Biochemist: The target is the phosphocarrier protein HPr from Pseudomonadota, and the binder is a nanobody, numbered sequentially rather than by an antibody scheme.

The target sequence is: MNKHKASVLMRHEVGLHARPSVKLTKLAKAFESKIDLGLSPDGPWVDAKSIVKVMATKAPKDSTIYFRAEGKDAKAALDALVMLVDGDFQDGP

The starting nanobody is: QVQLQESGGGLVQPGGSLRLSCAASGFTGPALSMSWVRQAPGEGREWVSTIIPDFRSTYYADSVKGRFTIARDNVKNTLYLLMDSLKSDDTAVYYCARRDIANPDVTYWGQGTQVTVSS

The two are predicted to dock like this:
Amino acid sequence: MNKHKASVLMRHEVGLHARPSVKLTKLAKAFESKIDLGLSPDGPWVDAKSIVKVMATKAPKDSTIYFRAEGKDAKAALDALVMLVDGDFQDGP
Amino acid sequence: QVQLQESGGGLVQPGGSLRLSCAASGFTGPALSMSWVRQAPGEGREWVSTIIPDFRSTYYADSVKGRFTIARDNVKNTLYLLMDSLKSDDTAVYYCARRDIANPDVTYWGQGTQVTVSS
């Protein structure tokens, strides 16, 4: 099926503050799949496309971010989100 | 009225190459993402590739990695799919899809272009 899960360590000094949350939600919205974000492997889950819900997690530095996604582009979506977090929320070049 | 129109499909031998184009017209704002999706006879749609302009990133399905390249020309408002090392499993109708920054809940679709890989 088109269900995928992934995780990544939050190394960003301020965690999921406003700027990283804007970037994360914008990237998630680029994909058609349903995407959820959580702070433990079993949830609770929030909509990764909702900036309000993503910011409300207040995920701190050194926490692990869990993603799950369902849809035809789910693997690509999770790869992109893991790369964003692992790359410290940098834009490309 | 917005429109996406694919072209460049055709009949090719295994190992051959094709370049698909998707011309966009009527769009007034920037794209959030542009994608290629394909549908083989009797099957559901399969995502192929996505380009995300603001992140300058491209993504590919495992089945096409290393063989297909997605690219776009902002001046011509045209999305491309360069297909190399084609296999019979690549036979499908290829659709262009687009989501805009201003209205990301809506996906716009083209009409599709047929690619047939046959020995």

Where is the site?

Structural biologist: It spans the target's helical residues K23, K26, L27, K29, A30, A76, A80 and L84, and its loop residues F31, E32, K72, D73 and D91 to P93. None of these nanobodies has been made or assayed; structures and binding effects alike are predictions.

Biochemist: The first edit is R to G at position 56, in CDR2, where the arginine grazes the target's P93. If I drop this design, do I miss a better binder?

Structural biologist: No, predicted binding declines. The glycine makes no lasting contact, and it may leave the loop too flexible. The start remains the parent, which changes only when a design improves on it.

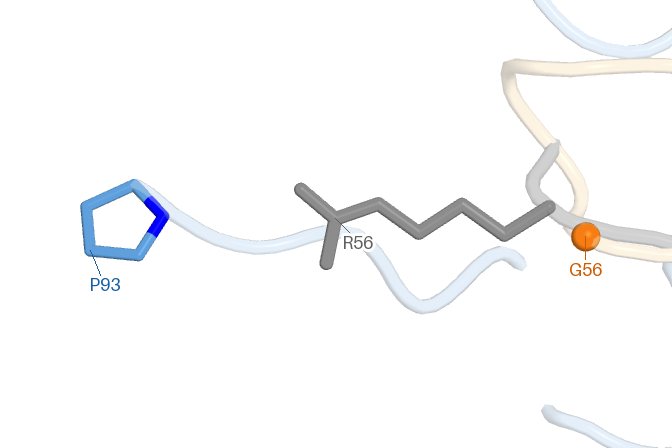
R to G at position 56 beside target P93, with the old side chain gray, the new one orange and target residues blue. These views use one predicted model apiece and draw its polar contacts as dashes; the text goes by what most predictions agree on, which may be fewer bonds.

Biochemist: F55 in CDR2 rests against the target's K26, L27 and L84. Is F to Y at position 55 affinity-enhancing, affinity-reducing or neutral?

Structural biologist: Affinity-reducing, by prediction. The complex has no reliable pose, but the added hydroxyl is plausibly costly to bury against leucines.

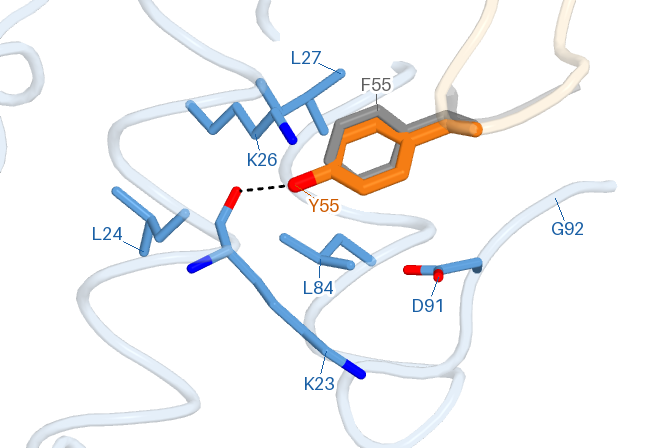
F to Y at position 55, with target residues including K26, L27 and L84.

Biochemist: T107 in CDR3 just reaches the target's E32. Does T to L at position 107 make the nanobody stick better?

Structural biologist: No, modelled binding is far worse, and the placement becomes uncertain. A small hydroxyl-bearing side chain probably suits the neighbouring carboxylate better than a larger, greasy one.

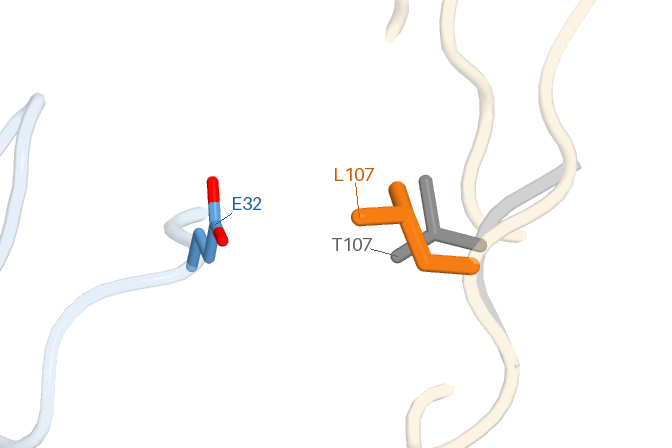
T to L at position 107 near target E32.

Biochemist: I52 in CDR2 lies against the target's A30 and F31. Does I to L at position 52 push affinity up or down?

Structural biologist: Sharply down, in the prediction, with no dependable pose. Leucine has the same size but branches farther from the backbone, so shape seems to matter here beyond hydrophobicity.

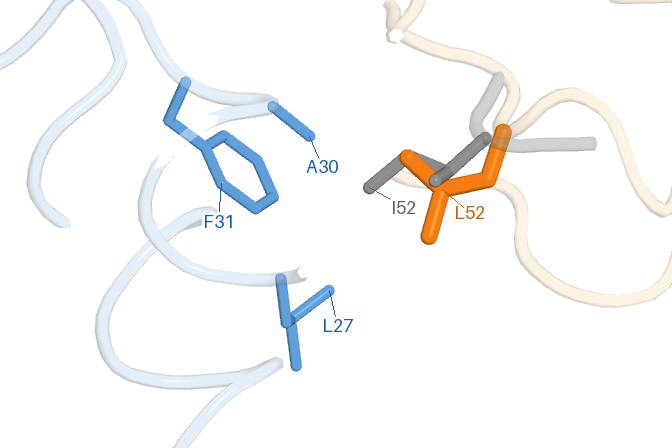
I to L at position 52, laid onto the parent's pose, with target L27, A30 and F31.

Biochemist: S33 in CDR1 touches the target's A30 and hydrogen-bonds to its backbone. Does S to L at position 33 gain or lose affinity?

Structural biologist: It loses a great deal of predicted affinity, and its position on the target is unresolved. A leucine side chain cannot make that hydrogen bond and probably crowds a close approach.

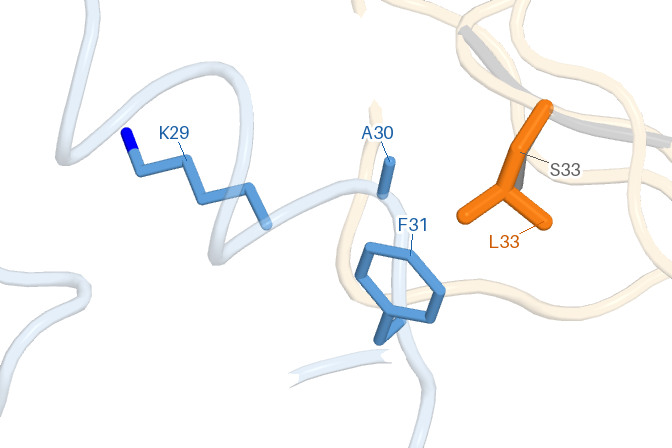
S to L at position 33, laid onto the parent's pose, with target K29, A30 and F31.

Biochemist: S to A at position 57 changes a CDR2 residue with no stable target contact. Would skipping it mean missing a better binder?

Structural biologist: No, binding is expected to weaken. The alanine doesn't engage the target either, so the contacts don't explain the loss.

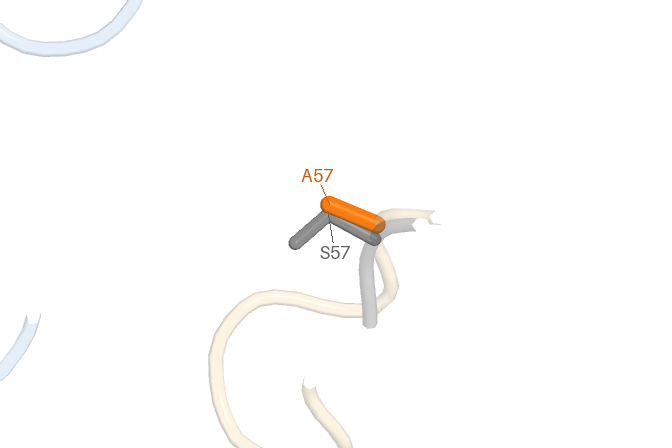
S to A at position 57, with no target residue near enough to draw.

Biochemist: The nanobody's L32, in CDR1, sits against the target's K26, K29 and A30. How would you categorise L to A at position 32?

Structural biologist: Strongly affinity-reducing, as computed, and no trustworthy pose emerges. Lysines have long hydrocarbon stems, which leucine can cover and alanine is probably too short to reach.

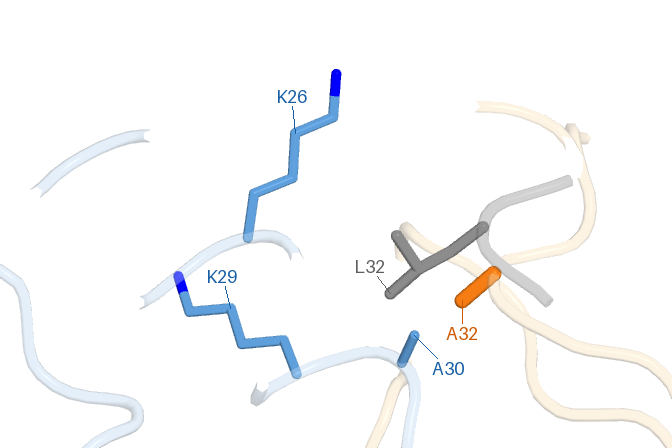
L to A at position 32 with target K26, K29 and A30.

Biochemist: Back to the nanobody's R56, which brushes the target's P93. Does R to Y at position 56 improve binding?

Structural biologist: No, predicted binding stays roughly where it is, so the parent keeps arginine. The tyrosine settles against that proline, as aromatic rings often do, but an added contact need not bring a net gain.

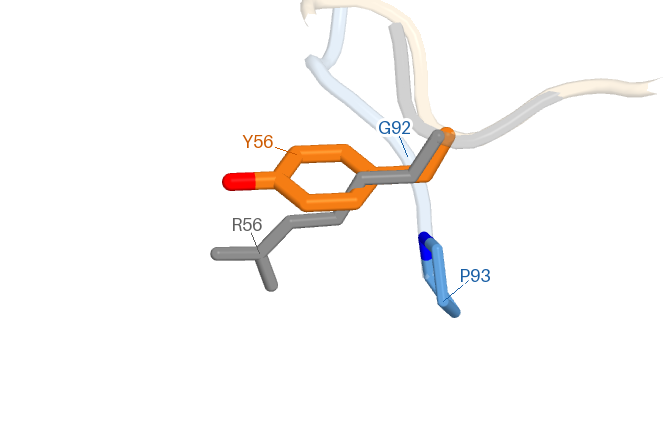
R to Y at position 56 with target G92 and P93.

Biochemist: D54 in CDR2 lies against the target's K26 and forms a salt bridge with it. Which way does D to R at position 54 move affinity?

Structural biologist: Far down, according to the prediction. The pose is uncertain, but the likely cause is that an attraction to the lysine becomes a repulsion.

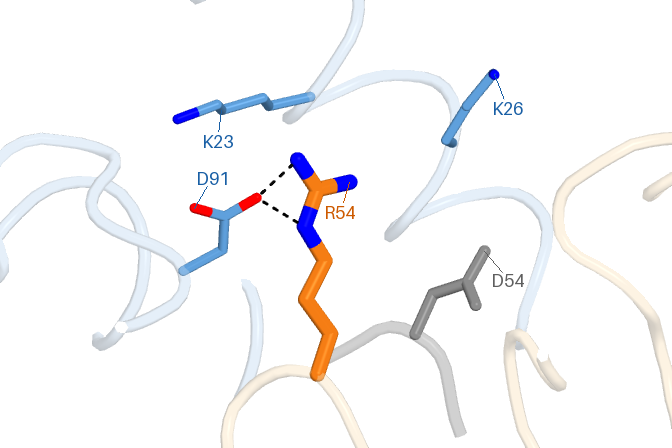
D to R at position 54 with target K23, K26 and D91.

Biochemist: Y59 in CDR2 covers the target's F31, A76 and A80. Does Y to V at position 59 gain or lose against the parent?

Structural biologist: It loses modelled affinity and cannot be placed with confidence. Valine presumably covers less of that hydrophobic patch than a ring does.

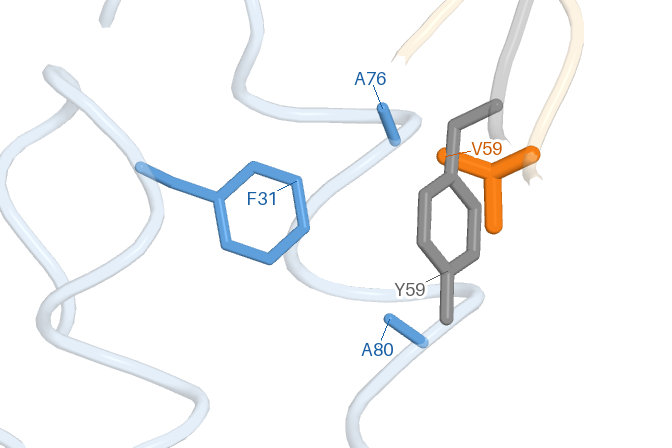
Y to V at position 59 with target F31, A76 and A80.

Biochemist: The nanobody's A31, in CDR1, has no persistent target contact. Can I drop A to V at position 31 without missing a better binder?

Structural biologist: Keep it; it is predicted to bind better and becomes the parent. Valine makes no lasting contact either. Elsewhere, the nanobody's R99 loses a hydrogen bond to the backbone of target K29, but also stops sitting near the like charge of target K49. Eased repulsion or a steadier CDR1 might contribute, though the contacts don't settle it.

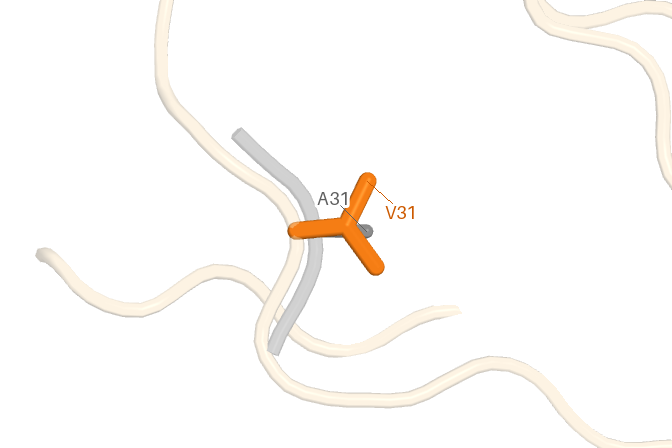
A to V at position 31, with no target residue near enough to draw.

Biochemist: A102 in CDR3 also lacks a stable target contact. On this parent, which category fits A to G at position 102?

Structural biologist: Affinity-enhancing, in the prediction, so it joins V31 in the parent. The glycine gains no contact to account for this, but may allow a loop conformation that alanine disfavors.

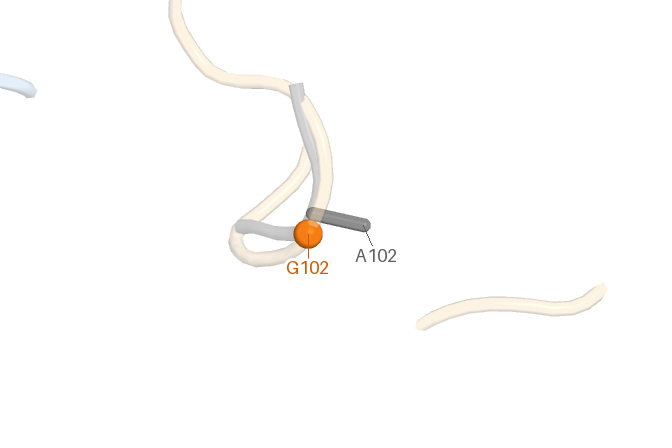
A to G at position 102, with no target residue within drawing range.

Biochemist: The parent's D54 still pairs with the target's K26. Does D to E at position 54 make it stick better?

Structural biologist: No, computed binding is worse. Glutamate keeps both the packing and the salt bridge, but the nanobody's I101 loses contact with that lysine. The extra length may disturb the fit around it.

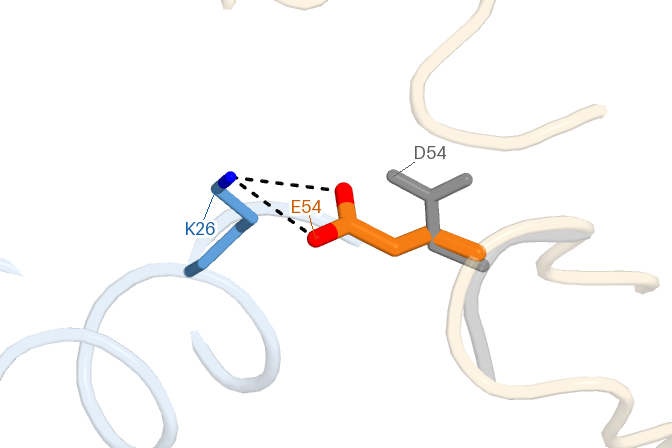
D to E at position 54 with target K26.

Biochemist: In this parent, F55 contacts the target's K26 and L27. Does F to I at position 55 send affinity up or down?

Structural biologist: Steeply down, as modelled, with no reliable pose. Together with the tyrosine result, this suggests that the patch prefers a flat, wholly nonpolar ring.

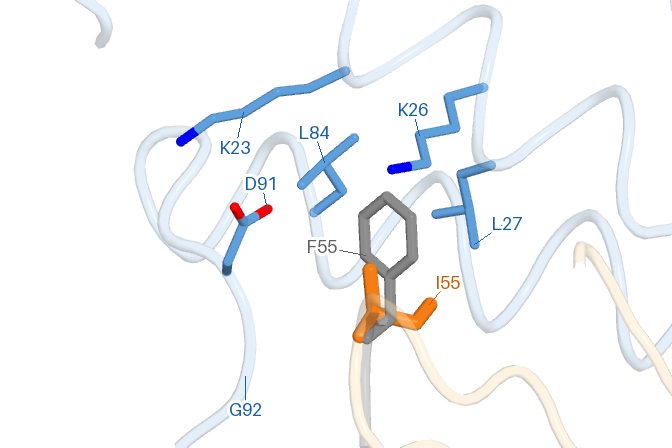
F to I at position 55, laid onto the parent's pose, with target residues including K26, L27 and L84.

Biochemist: I101 in CDR3 leans on the target's K26. Does I to W at position 101 gain or lose affinity?

Structural biologist: It is predicted to lose heavily. Tryptophan still touches that lysine, so the contacts alone don't explain it. Its bulk may be hard to accommodate where several nanobody side chains converge.

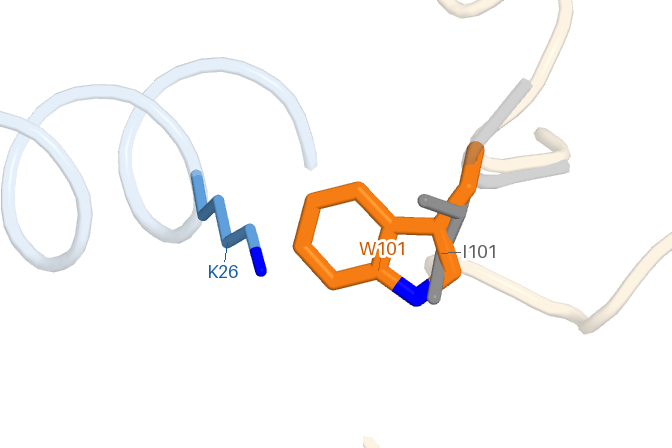
I to W at position 101 with target K26.

Biochemist: D to H at position 54 replaces the aspartate bridged to the target's K26. Would leaving it out cost me a better binder?

Structural biologist: No, drop it; expected binding falls steeply, and the pose is uncertain. Histidine is bulkier and lacks the negative charge, so it presumably forfeits the salt bridge.

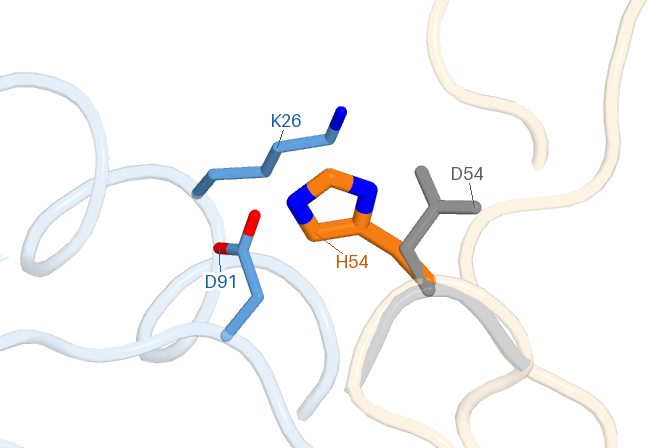
D to H at position 54 with target K26 and D91.

Biochemist: The parent's R99, in CDR3, only skims the target's K29, A30, F31 and E32. How do you classify R to K at position 99?

Structural biologist: As affinity-enhancing, by prediction, and it is carried forward with V31 and G102. The lysine rests against the target's A30 and E32 and forms a salt bridge with the latter. The nanobody's F55 also gains a backbone-to-backbone hydrogen bond with target G92. Since the charge is unchanged, lysine's smaller tip probably fits better beside the glutamate.

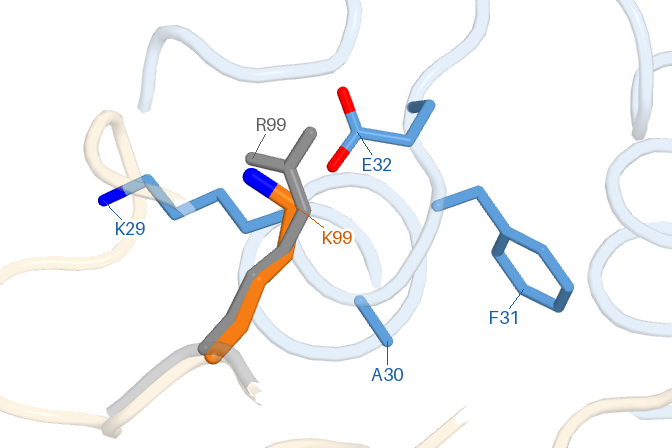
R to K at position 99 with target K29, A30, F31 and E32.

Biochemist: This parent's Y59 still covers the target's F31, A76 and A80. Does Y to V at position 59 improve binding in this background?

Structural biologist: No, predicted binding is again worse, so tyrosine stays. Valine touches the target's F31 and A76 but misses A80, which supports the idea that reach matters. The nanobody's I52 picks up target L27, apparently without making up the difference.

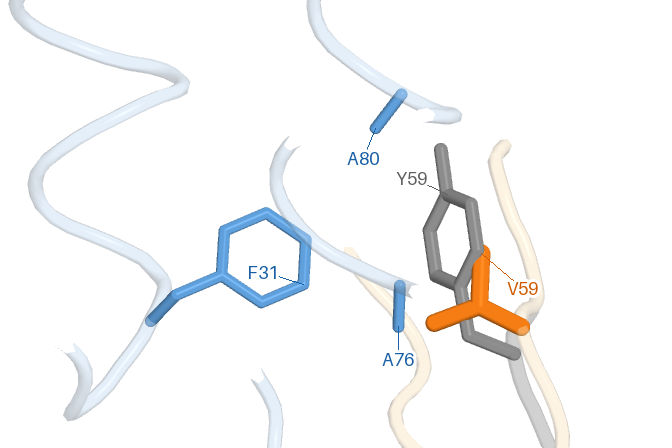
Y to V at position 59 in the K99 parent, with target F31, A76 and A80.

Biochemist: Which design is best overall?

Structural biologist: The one combining A to V at position 31, A to G at position 102 and R to K at position 99. It is predicted to bind far better than the start, and its interface is modelled with confidence.

Its sequence is: QVQLQESGGGLVQPGGSLRLSCAASGFTGPVLSMSWVRQAPGEGREWVSTIIPDFRSTYYADSVKGRFTIARDNVKNTLYLLMDSLKSDDTAVYYCARKDIGNPDVTYWGQGTQVTVSS

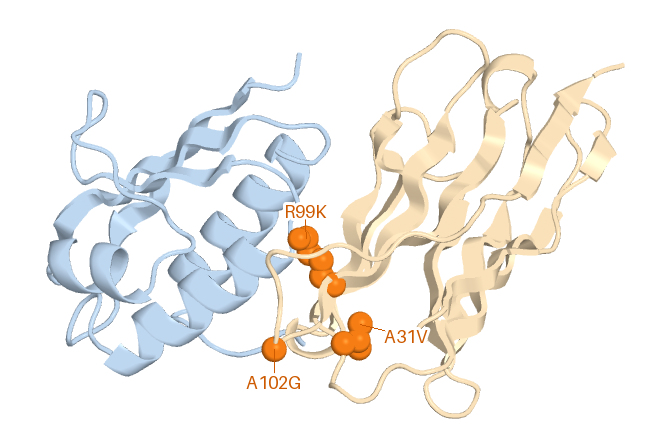
The whole final complex, with the target pale blue, the nanobody pale orange and the side chains that differ from the start as orange spheres.

Biochemist: What does this target want from a binder?

Structural biologist: The predictions favor closely fitted hydrophobic side chains on its helices. The nanobody's L32 covers target K26, K29 and A30, and its beta-branched I52 meets target A30 and F31. A nonpolar ring at position 55 lies on target K26, L27 and L84, while Y59 spans target F31, A76 and A80. The nanobody's I101 also leans on target K26. Its W47 and P104 make contacts too, though no edit tests them.

The favored polar partners are a short acid at position 54 for target K26, serine at 33 for the backbone of target A30, and lysine at 99 for target E32, which the nanobody's T107 also hydrogen-bonds in the best design. Away from direct contact, the predictions prefer valine at 31, glycine at 102 and serine at 57, with arginine or tyrosine at 56 rather than glycine.

They argue against adding bulk at nanobody positions 33, 101 or 107, trimming 32 or 59, and removing the negative charge at 54. Even conservative edits at 52, 54 and 55 lower predicted affinity, so shape and length appear to matter alongside chemical class.